# Tuning an antibody against a YqcC family protein

The target is a YqcC family protein from Cellvibrionales: MTDKHIAVANVLIDIEAALRELQLWETQPPPPEALASTQPFALDTLSFTQWLQFLFLPRMQQMVHQQAELPANCQIASLAEEYFRAQAVSGEALIIQLRRIDTLLNG

The starting binder is an antibody Fv: VH: QVQLVQSGAEVKKPGASVKVSCKAFGYTFTSYDMHWVRQAPGQGLEWVGWISAFGGETKYAQKFQGRVTMTRDTSISTAYMELSRLRSDDTAVYYCARNVQRMLKRWLDVWGQGTMVTVSS VL: DIQMTQSPSSVSASVGDRVTIACRASQDISIYLNWYQQRPGKAPQLLIYAASNLYSGVPSRFSGSGSGTDFTLTINSLQPEDFATYYCQQSYDALYTFGGGTKLEIK

Predicted starting complex, target first:
Amino acid sequence: MTDKHIAVANVLIDIEAALRELQLWETQPPPPEALASTQPFALDTLSFTQWLQFLFLPRMQQMVHQQAELPANCQIASLAEEYFRAQAVSGEALIIQLRRIDTLLNG
Amino acid sequence: QVQLVQSGAEVKKPGASVKVSCKAFGYTFTSYDMHWVRQAPGQGLEWVGWISAFGGETKYAQKFQGRVTMTRDTSISTAYMELSRLRSDDTAVYYCARNVQRMLKRWLDVWGQGTMVTVSS
Amino acid sequence: DIQMTQSPSSVSASVGDRVTIACRASQDISIYLNWYQQRPGKAPQLLIYAASNLYSGVPSRFSGSGSGTDFTLTINSLQPEDFATYYCQQSYDALYTFGGGTKLEIK
């Protein structure tokens, strides 16, 4: 496991912790049809934090476990800033972690 | 069919409180945020605030901060707006409207029929 | 708060006319601008979302354009049912605001 895969694994833990701190971690998954969206970020069926919890985190955890090539050119933090601008809760605790993972995946 | 049904008209004296209900039909209540918008007679639409589908957090327009409380009862798919210390200029039709809760999708797609609240001495 | 300014406040037009209604935001709101139609004595109805997208069931004679601070609603070939009041509304942040409205009256 490379240093990059280890660093990403640690940030994935911190992303989950941030979702829980914000009370945005859901105990029930969305319906299977919502998770099967073919749209980018499942934008037609999921909220941003549902996409993180149910699609992004599991995929990244699998890539880390398998030592697969990690994605590049990630701008997840700017999407989060746009999403949370219109939410009742501040997303800063999560956005900080998303900046960390964007930096790791782009560098 | 997707529908929002509001409680009936209210007549109140200045200083009283009013609680308007909005019952949802035909969709998963906890998947959509609920907004409240009012309209004084002959005037435009004025946004009052909203309650989040996830966790029940609220945001209110500054002019209502401290006087409005938005709540929900998910067991009966009903949202509530309570406005306290009523003034004559709170006389308006109060609408509930749901917000589609998707990634960057943000619009009020289904509206209740409105509840007339009259504040007179 | 983001202020939304509509112009004109009222317009007189005939069936078959083309009408243009303007909406200006006090800051850049990207495409987060919606249009609503309100017929006398009725609740508002969503007409256009995200600046230019027709809501389901809205006739194609309605169109929206713009981004940033300047937005336009256009109604081609007015019909009798189009005589109503029109509102723009920003959803850029968590504190939504409406324009003052434009009343479209029969000439």
């Amino acid at each position: 496991m490379t240093d990059k895969h280890i660093a990403v694994a640690n940030v994935l833990i911190d992303i989950e912790a941030a979702l829980r701190e914000l009370q945005l971690w859901e105990t029930q998954p969305p319906p299977p049809e919502a998770l099967a969206s073919t749209q980018p970020f499942a934008l037609d069926t999921l909220s941003f934090t549902q996409w993180l919890q149910f699609l992004f985190l599991p995929r990244m955890q699998q890539m880390v476990h398998q030592q697969a090539e990690l994605p590049a050119n990630c701008q997840i933090a700017s999407l989060a800033e746009e999403y949370f601008r219109a939410q009742a809760v501040s997303g800063e605790a999560l956005i900080i972690q998303l900046r960390r993972i964007d930096t790791l995946l782009n560098g | 069919q997707v529908q929002l049904v509001q409680s009936g008209a209210e007549v109140k004296k200045p200083g009283a409180s009013v609680k308007v209900s909005c019952k949802a039909f035909g969709y998963t209540f906890t998947s959509y945020d609920m907004h409240w918008v009012r309209q004084a007679p002959g005037q435009g639409l004025e946004w009052v605030g909203w309650i989040s589908a996830f966790g029940g957090e609220t945001k209110y327009a500054q002019k209502f901060q401290g006087r409005v409380t938005m709540t929900r009862d998910t067991s009966i798919s009903t949202a509530y707006m309570e406005l306290s210390r009523l003034r004559s200029d709170d006389t308006a039709v109060y609408y509930c409207a749901r917000n589609v809760q998707r990634m960057l999708k943000r619009w009020l797609d289904v509206w209740g029929q409105g509840t007339m609240v009259t504040v007179s001495s | 708060d983001i202020q939304m300014t509509q112009s004109p406040s009222s317009v007189s037009a005939s069936v078959g006319d083309r009408v243009t209604i303007a909406c200006r935001a006090s800051q850049d709101i990207s495409i987060y601008l919606n249009w609503y139609q309100q017929r006398p004595g009725k609740a508002p109805q969503l007409l256009i979302y995200a600046a230019s997208n027709l809501y389901s069931g809205v006739p194609s004679r309605f169109s929206g354009s713009g981004s940033g601070t300047d937005f336009t609603l256009t109604i081609n070939s007015l019909q009798p049912e189009d005589f109503a009041t029109y509102y723009c509304q920003q959803s850029y942040d968590a504190l939504y605001t409406f324009g003052g409205g434009t009343k479209l009256e029969i000439k």

The site spans helices and loops. Target Phe41, Leu43, Phe48, Trp51, Leu79 and Tyr83 offer a hydrophobic surface to the antibody's CDR-H3 loop. Nearby lie target Glu82 and Arg85, then a stretch from Ala86 to Val89.

Numbering runs sequentially along each chain, and residues without a heavy-chain or light-chain label belong to the target. Every structure and change in binding here is predicted, not measured.

## Step 1

Would changing heavy-chain arginine 106 to leucine and light-chain tyrosine 32 to leucine make the antibody bind less well?

Result: Yes, far less well in the prediction. The arginine hydrogen-bonds to the Glu82 backbone, and the tyrosine also bonds to Glu82. Leucine side chains can do neither, a plausible cause, though the variant cannot be placed reliably. The start remains the working design.

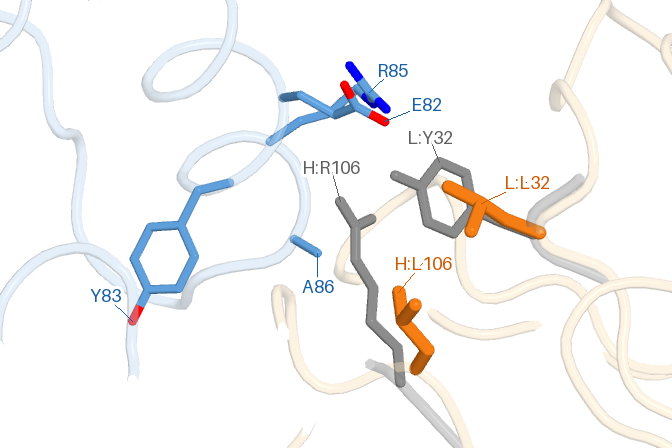
Leucines at heavy-chain 106 and light-chain 32 are overlaid on the earlier pose near Glu82 and Ala86, with old side chains gray, new ones orange and target residues blue. Each close-up shows one of several predicted models, with close polar atoms joined by dashes; the text counts only contacts that most of the models share.

## Step 2

Does changing heavy-chain methionine 103 to phenylalanine weaken binding?

Result: No, it strengthens predicted binding. This CDR-H3 position still touches Phe41, Leu43 and Phe48, trades Trp51 for Leu79, and supplements its backbone hydrogen bond to Leu46 with one to Phe48. A rigid ring probably suits this aromatic patch better than flexible methionine. The edit enters the working design.

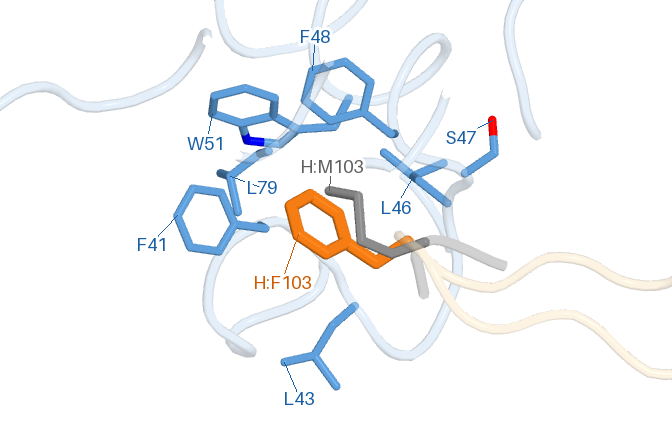
Heavy-chain methionine 103 to phenylalanine, among Phe41, Leu43, Phe48 and Leu79.

## Step 3

Is binding preserved, improved or reduced after changing heavy-chain phenylalanine 54 to arginine and light-chain tyrosine 92 to aspartate?

Result: Greatly reduced, as modelled. The arginine forms a salt bridge with Glu26 but abandons Gln23 and Leu24. The aspartate pairs with Arg85, losing the packing and backbone hydrogen bond there. Salt bridges apparently fail to repay what the rings provide, and both edits are dropped.

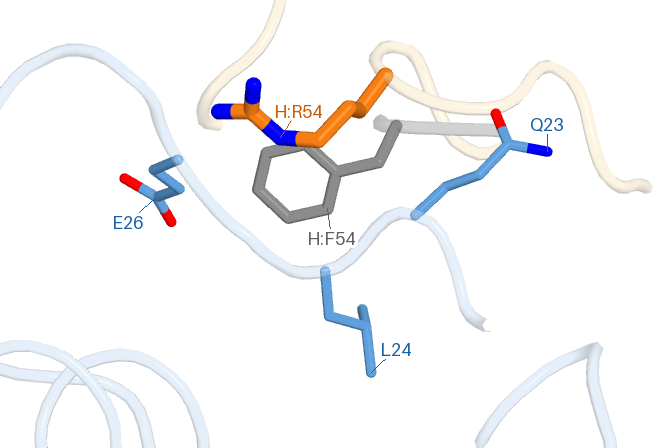
Heavy-chain phenylalanine 54 to arginine, beside Gln23, Leu24 and Glu26.

## Step 4

Does it help or harm to change heavy-chain tryptophan 50 to phenylalanine and heavy-chain glutamate 57 to arginine?

Result: It helps predicted binding. In CDR-H2, the smaller ring keeps Ala88 and releases Gln87. The arginine retains contact with Val89 and donates a hydrogen bond to the Leu22 backbone, which glutamate cannot. Either edit could be responsible, and both are carried forward.

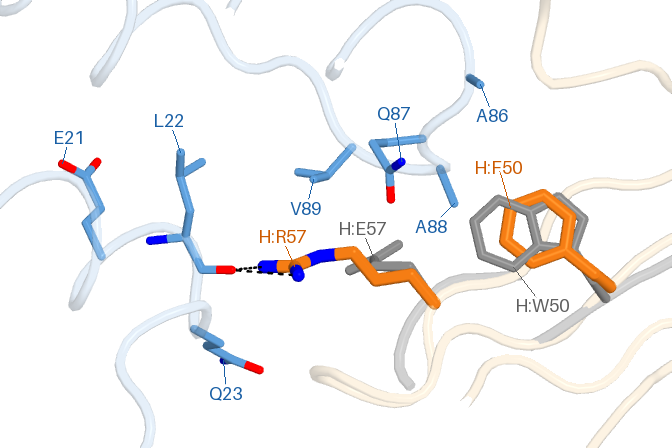
Heavy-chain tryptophan 50 to phenylalanine and heavy-chain glutamate 57 to arginine, near Leu22, Ala88 and Val89.

## Step 5

Would binding suffer from changing heavy-chain glycine 55 to asparagine and heavy-chain arginine 57 to asparagine?

Result: Yes, the computed loss is large. Where glycine only grazes Gln23, asparagine bonds to its backbone. However, the arginine's bond to Leu22 disappears, and heavy-chain Leu104 leaves Phe48. Those losses may outweigh the gain, and the working design stands.

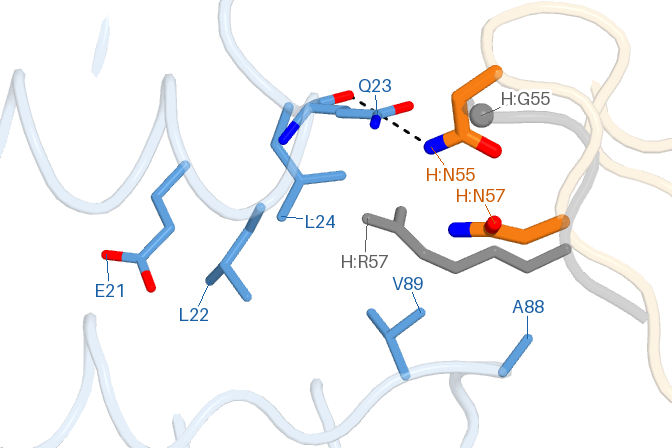
Asparagines replace heavy-chain Gly55 and heavy-chain Arg57 near Leu22, Gln23 and Val89.

## Step 6

Does changing heavy-chain glutamine 101 to glutamate and light-chain aspartate 93 to tyrosine weaken binding?

Result: Yes, predicted binding falls sharply. The glutamate touches Ser47 and Tyr83 but lacks glutamine's hydrogen bond to Gln87, perhaps because it has no donor. The tyrosine only brushes Arg85, against which aspartate rests. Neither edit is kept.

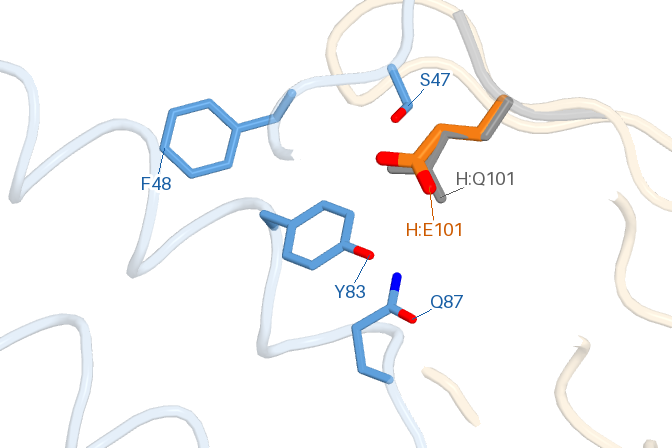
Heavy-chain glutamine 101 to glutamate, with Ser47, Tyr83 and Gln87.

## Step 7

Is binding preserved, improved or reduced by changing heavy-chain leucine 104 to tryptophan and light-chain tyrosine 92 to tryptophan?

Result: Reduced, in the prediction. Leucine nestles against Phe48, Leu79, Glu82 and Tyr83, whereas its replacement meets Leu43 instead. Neighbouring heavy-chain Phe103 loses Phe41 and its bond to Leu46. The light-chain tryptophan preserves the Arg85 contacts, so excess bulk in CDR-H3 seems the likelier cause. Both are set aside.

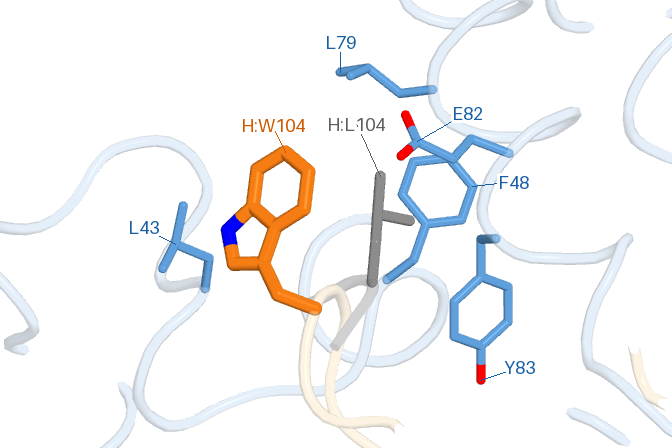
Heavy-chain leucine 104 to tryptophan, with Leu43, Phe48, Leu79 and Tyr83.

## Step 8

Does changing heavy-chain leucine 104 to asparagine and heavy-chain arginine 106 to glycine help or harm?

Result: It harms predicted binding severely, and no dependable pose emerges. Asparagine would bring a polar amide to a largely hydrophobic spot, while glycine removes the side chain lying against Ala86 and may loosen the loop. The working design is unchanged.

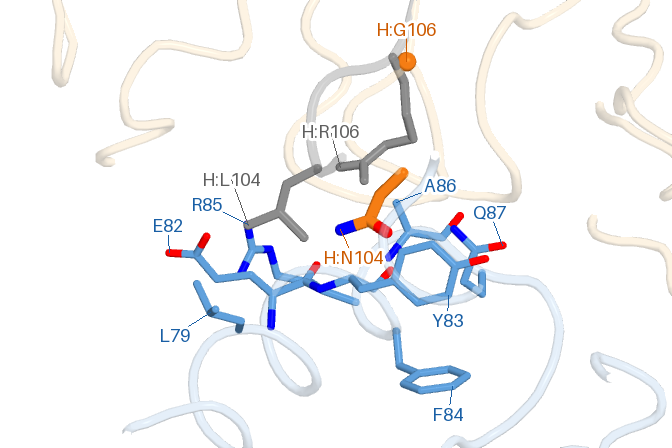
Asparagine at heavy-chain 104 and glycine at heavy-chain 106, overlaid on the earlier pose near Leu79, Tyr83 and Ala86.

## Step 9

Would changing only heavy-chain leucine 104 to tyrosine make the antibody bind less well?

Result: Yes, much less well, as computed. Tyrosine keeps Leu79, Glu82 and Tyr83 but loses Phe48, and heavy-chain Phe103 loses its backbone bond to that residue. The longer side chain probably unseats the loop. Leucine stays.

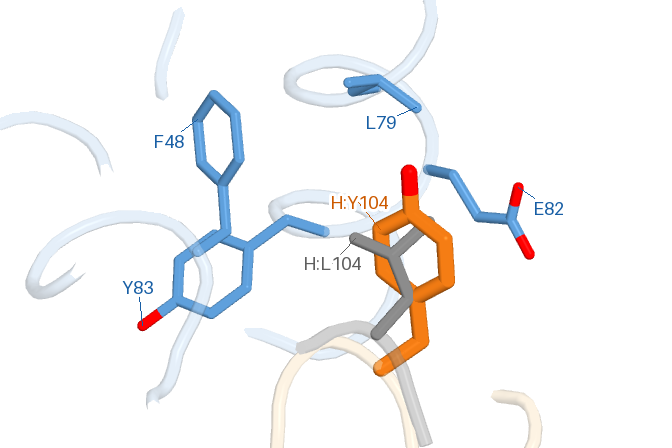
Heavy-chain leucine 104 to tyrosine, beside Phe48, Leu79, Glu82 and Tyr83.

## Step 10

Does changing heavy-chain tyrosine 32 to histidine and light-chain tyrosine 92 to histidine weaken binding?

Result: No, modelled binding strengthens. The heavy-chain position, in CDR-H1, makes no lasting target contact before or after. The light-chain histidine stays against Arg85 but gives up the backbone hydrogen bond. These contacts do not explain the gain. Both edits join the working design.

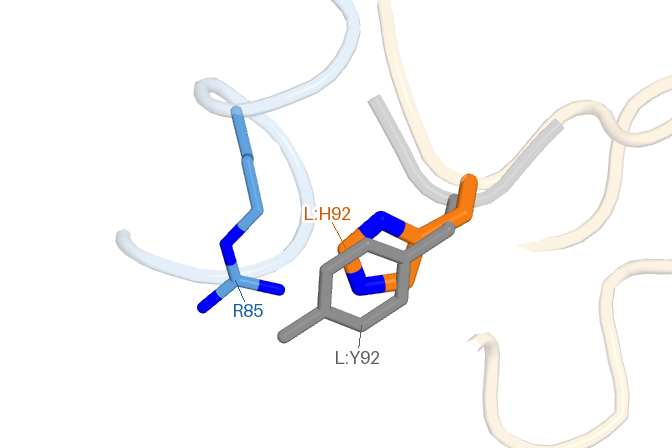
Light-chain tyrosine 92 to histidine, next to Arg85.

## Step 11

Is binding preserved, improved or reduced after changing heavy-chain glycine 55 to asparagine and heavy-chain asparagine 99 to leucine?

Result: Predicted binding is reduced. The new asparagine again bonds to the Gln23 backbone. Heavy-chain position 99 has no stable target contact either way, but heavy-chain Arg106 loses a bond to the Ala86 backbone, possibly through a shift in CDR-H3. Neither edit is retained.

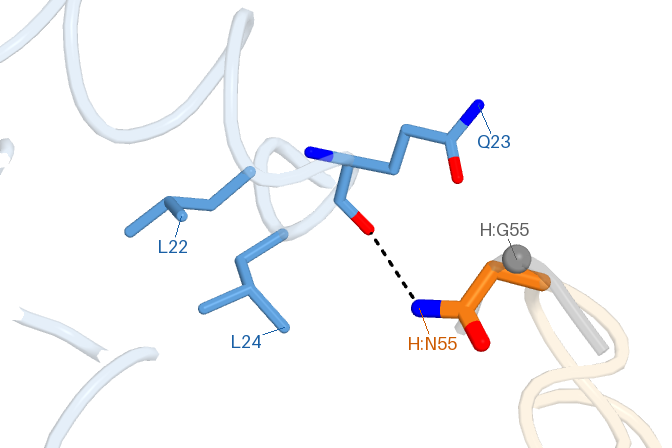
Heavy-chain glycine 55 to asparagine, near Leu22, Gln23 and Leu24.

## Step 12

Does it help or harm to change heavy-chain arginine 106 to tryptophan and light-chain aspartate 93 to tyrosine?

Result: It does great harm to computed binding. The arginine lies against Ala86 and bonds to its backbone, while the aspartate only skims Arg85 and Ala86. Bulky rings may not fit here, though the variant's placement is too uncertain to say. Both are discarded.

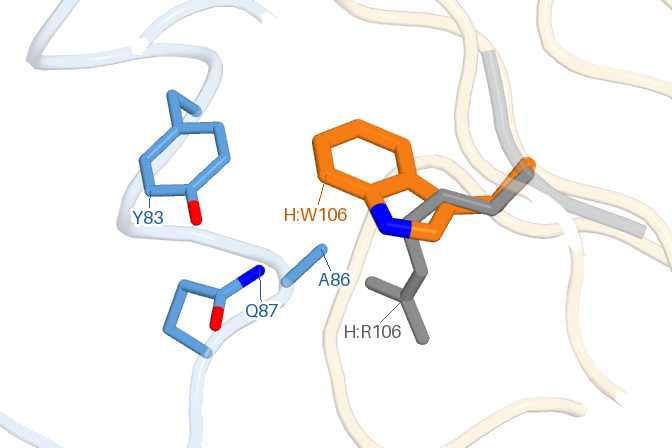
Heavy-chain arginine 106 to tryptophan, with Tyr83, Ala86 and Gln87.

## Step 13

Would binding suffer from changing heavy-chain glutamine 101 to phenylalanine and light-chain histidine 92 to phenylalanine?

Result: No, it is predicted to improve. The heavy-chain ring keeps Ser47 and Tyr83, exchanging the Gln87 hydrogen bond for packing against Ala86 and Gln87. Light-chain Phe92 restores the backbone bond to Arg85, and heavy-chain Arg106 switches its bond from Ala86 to Glu82. Broader packing may supply the compensation that glutamate lacks in step 6, although neither edit is isolated. Both are carried forward.

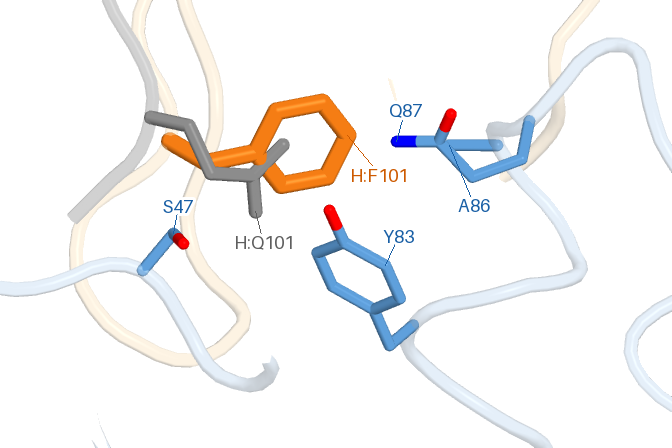
Heavy-chain glutamine 101 to phenylalanine, among Ser47, Tyr83, Ala86 and Gln87.

## Step 14

Does changing heavy-chain phenylalanine 50 to tryptophan and heavy-chain leucine 104 to methionine weaken binding?

Result: Yes, drastically in the prediction, leaving no trustworthy pose. The phenylalanine touches Ala88, and the leucine sits against Phe48 and Leu79. Earlier designs accommodate this tryptophan, so suspicion falls on the more flexible methionine, without proof. The working design stands.

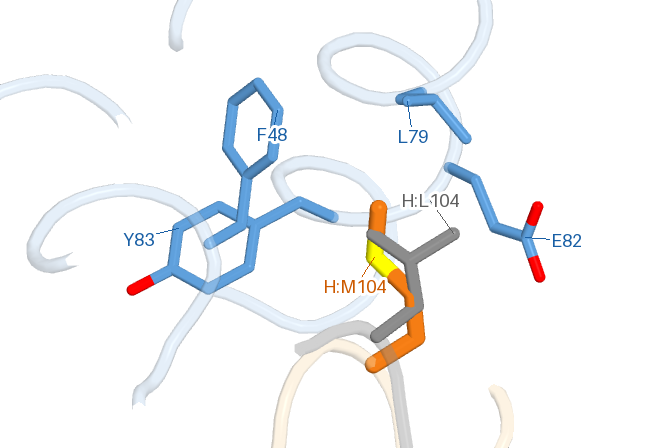
Heavy-chain leucine 104 to methionine, beside Phe48, Leu79, Glu82 and Tyr83.

## Step 15

Is binding preserved, improved or reduced by changing heavy-chain serine 52 to valine and heavy-chain arginine 102 to valine?

Result: Sharply reduced, as modelled. The serine lightly meets Gln87 and Ala88, and the arginine lies along Asp44 and Thr45. Valine might crowd the first site or fall short of the second, but the new contacts cannot be established. Neither edit stays.

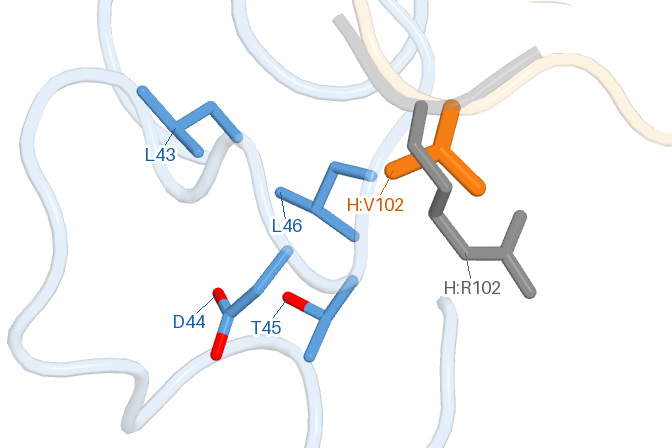
Heavy-chain arginine 102 to valine, near Asp44 and Thr45.

## Step 16

Does changing heavy-chain threonine 58 to isoleucine and light-chain alanine 94 to valine help or harm?

Result: It harms predicted binding greatly. The threonine scarcely reaches Ala88, whereas the alanine touches Ala86 and bonds backbone to backbone with Arg85. Such a close approach may leave no room for valine, though no reliable structure confirms this. Both edits are dropped.

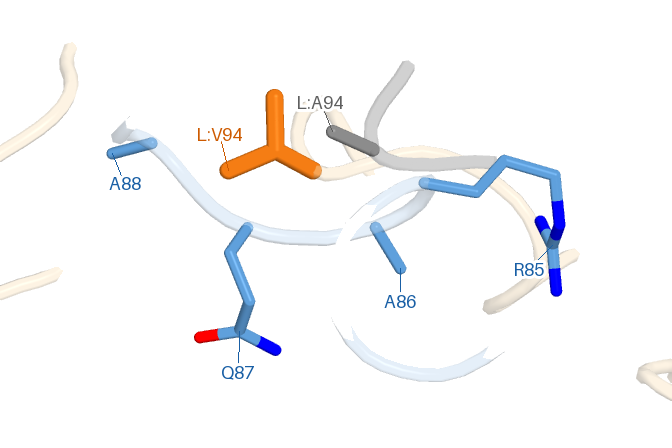
Light-chain alanine 94 to valine, beside Arg85 and Ala86.

## What this target wants

The best design combines steps 2, 4, 10 and 13, and is predicted to bind far better than the start: VH: QVQLVQSGAEVKKPGASVKVSCKAFGYTFTSHDMHWVRQAPGQGLEWVGFISAFGGRTKYAQKFQGRVTMTRDTSISTAYMELSRLRSDDTAVYYCARNVFRFLKRWLDVWGQGTMVTVSS VL: DIQMTQSPSSVSASVGDRVTIACRASQDISIYLNWYQQRPGKAPQLLIYAASNLYSGVPSRFSGSGSGTDFTLTINSLQPEDFATYYCQQSFDALYTFGGGTKLEIK

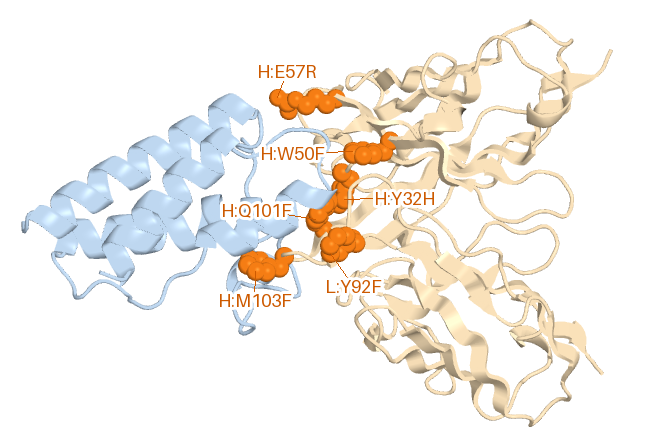
The final complex, with the target pale blue, the binder pale orange and side chains that differ from the start as orange spheres.

The predictions favor a hydrophobic centre in CDR-H3. Heavy-chain Phe103, the only gain traced to a single edit, covers the patch around Phe41 and Phe48 while its backbone bonds to the target. Heavy-chain Leu104 fits beside it, and heavy-chain Phe101 spreads across Tyr83, Ala86 and Gln87.

Around that centre, they favor long arginines at heavy-chain 57, 102 and 106, reaching the Leu22 backbone, Asp44 and the Glu82 backbone respectively. Phenylalanines at heavy-chain 50 and 54 supply packing. Light-chain Tyr32 bonds to Glu82, while light-chain Phe92 and the small light-chain Ala94 hold Arg85 through their backbones.

They argue against replacing heavy-chain Leu104 or heavy-chain Arg106, and against asparagine at heavy-chain 55, although most of that evidence comes from paired edits. They also discourage giving up established packing or backbone bonds merely to add a salt bridge or another hydrogen bond.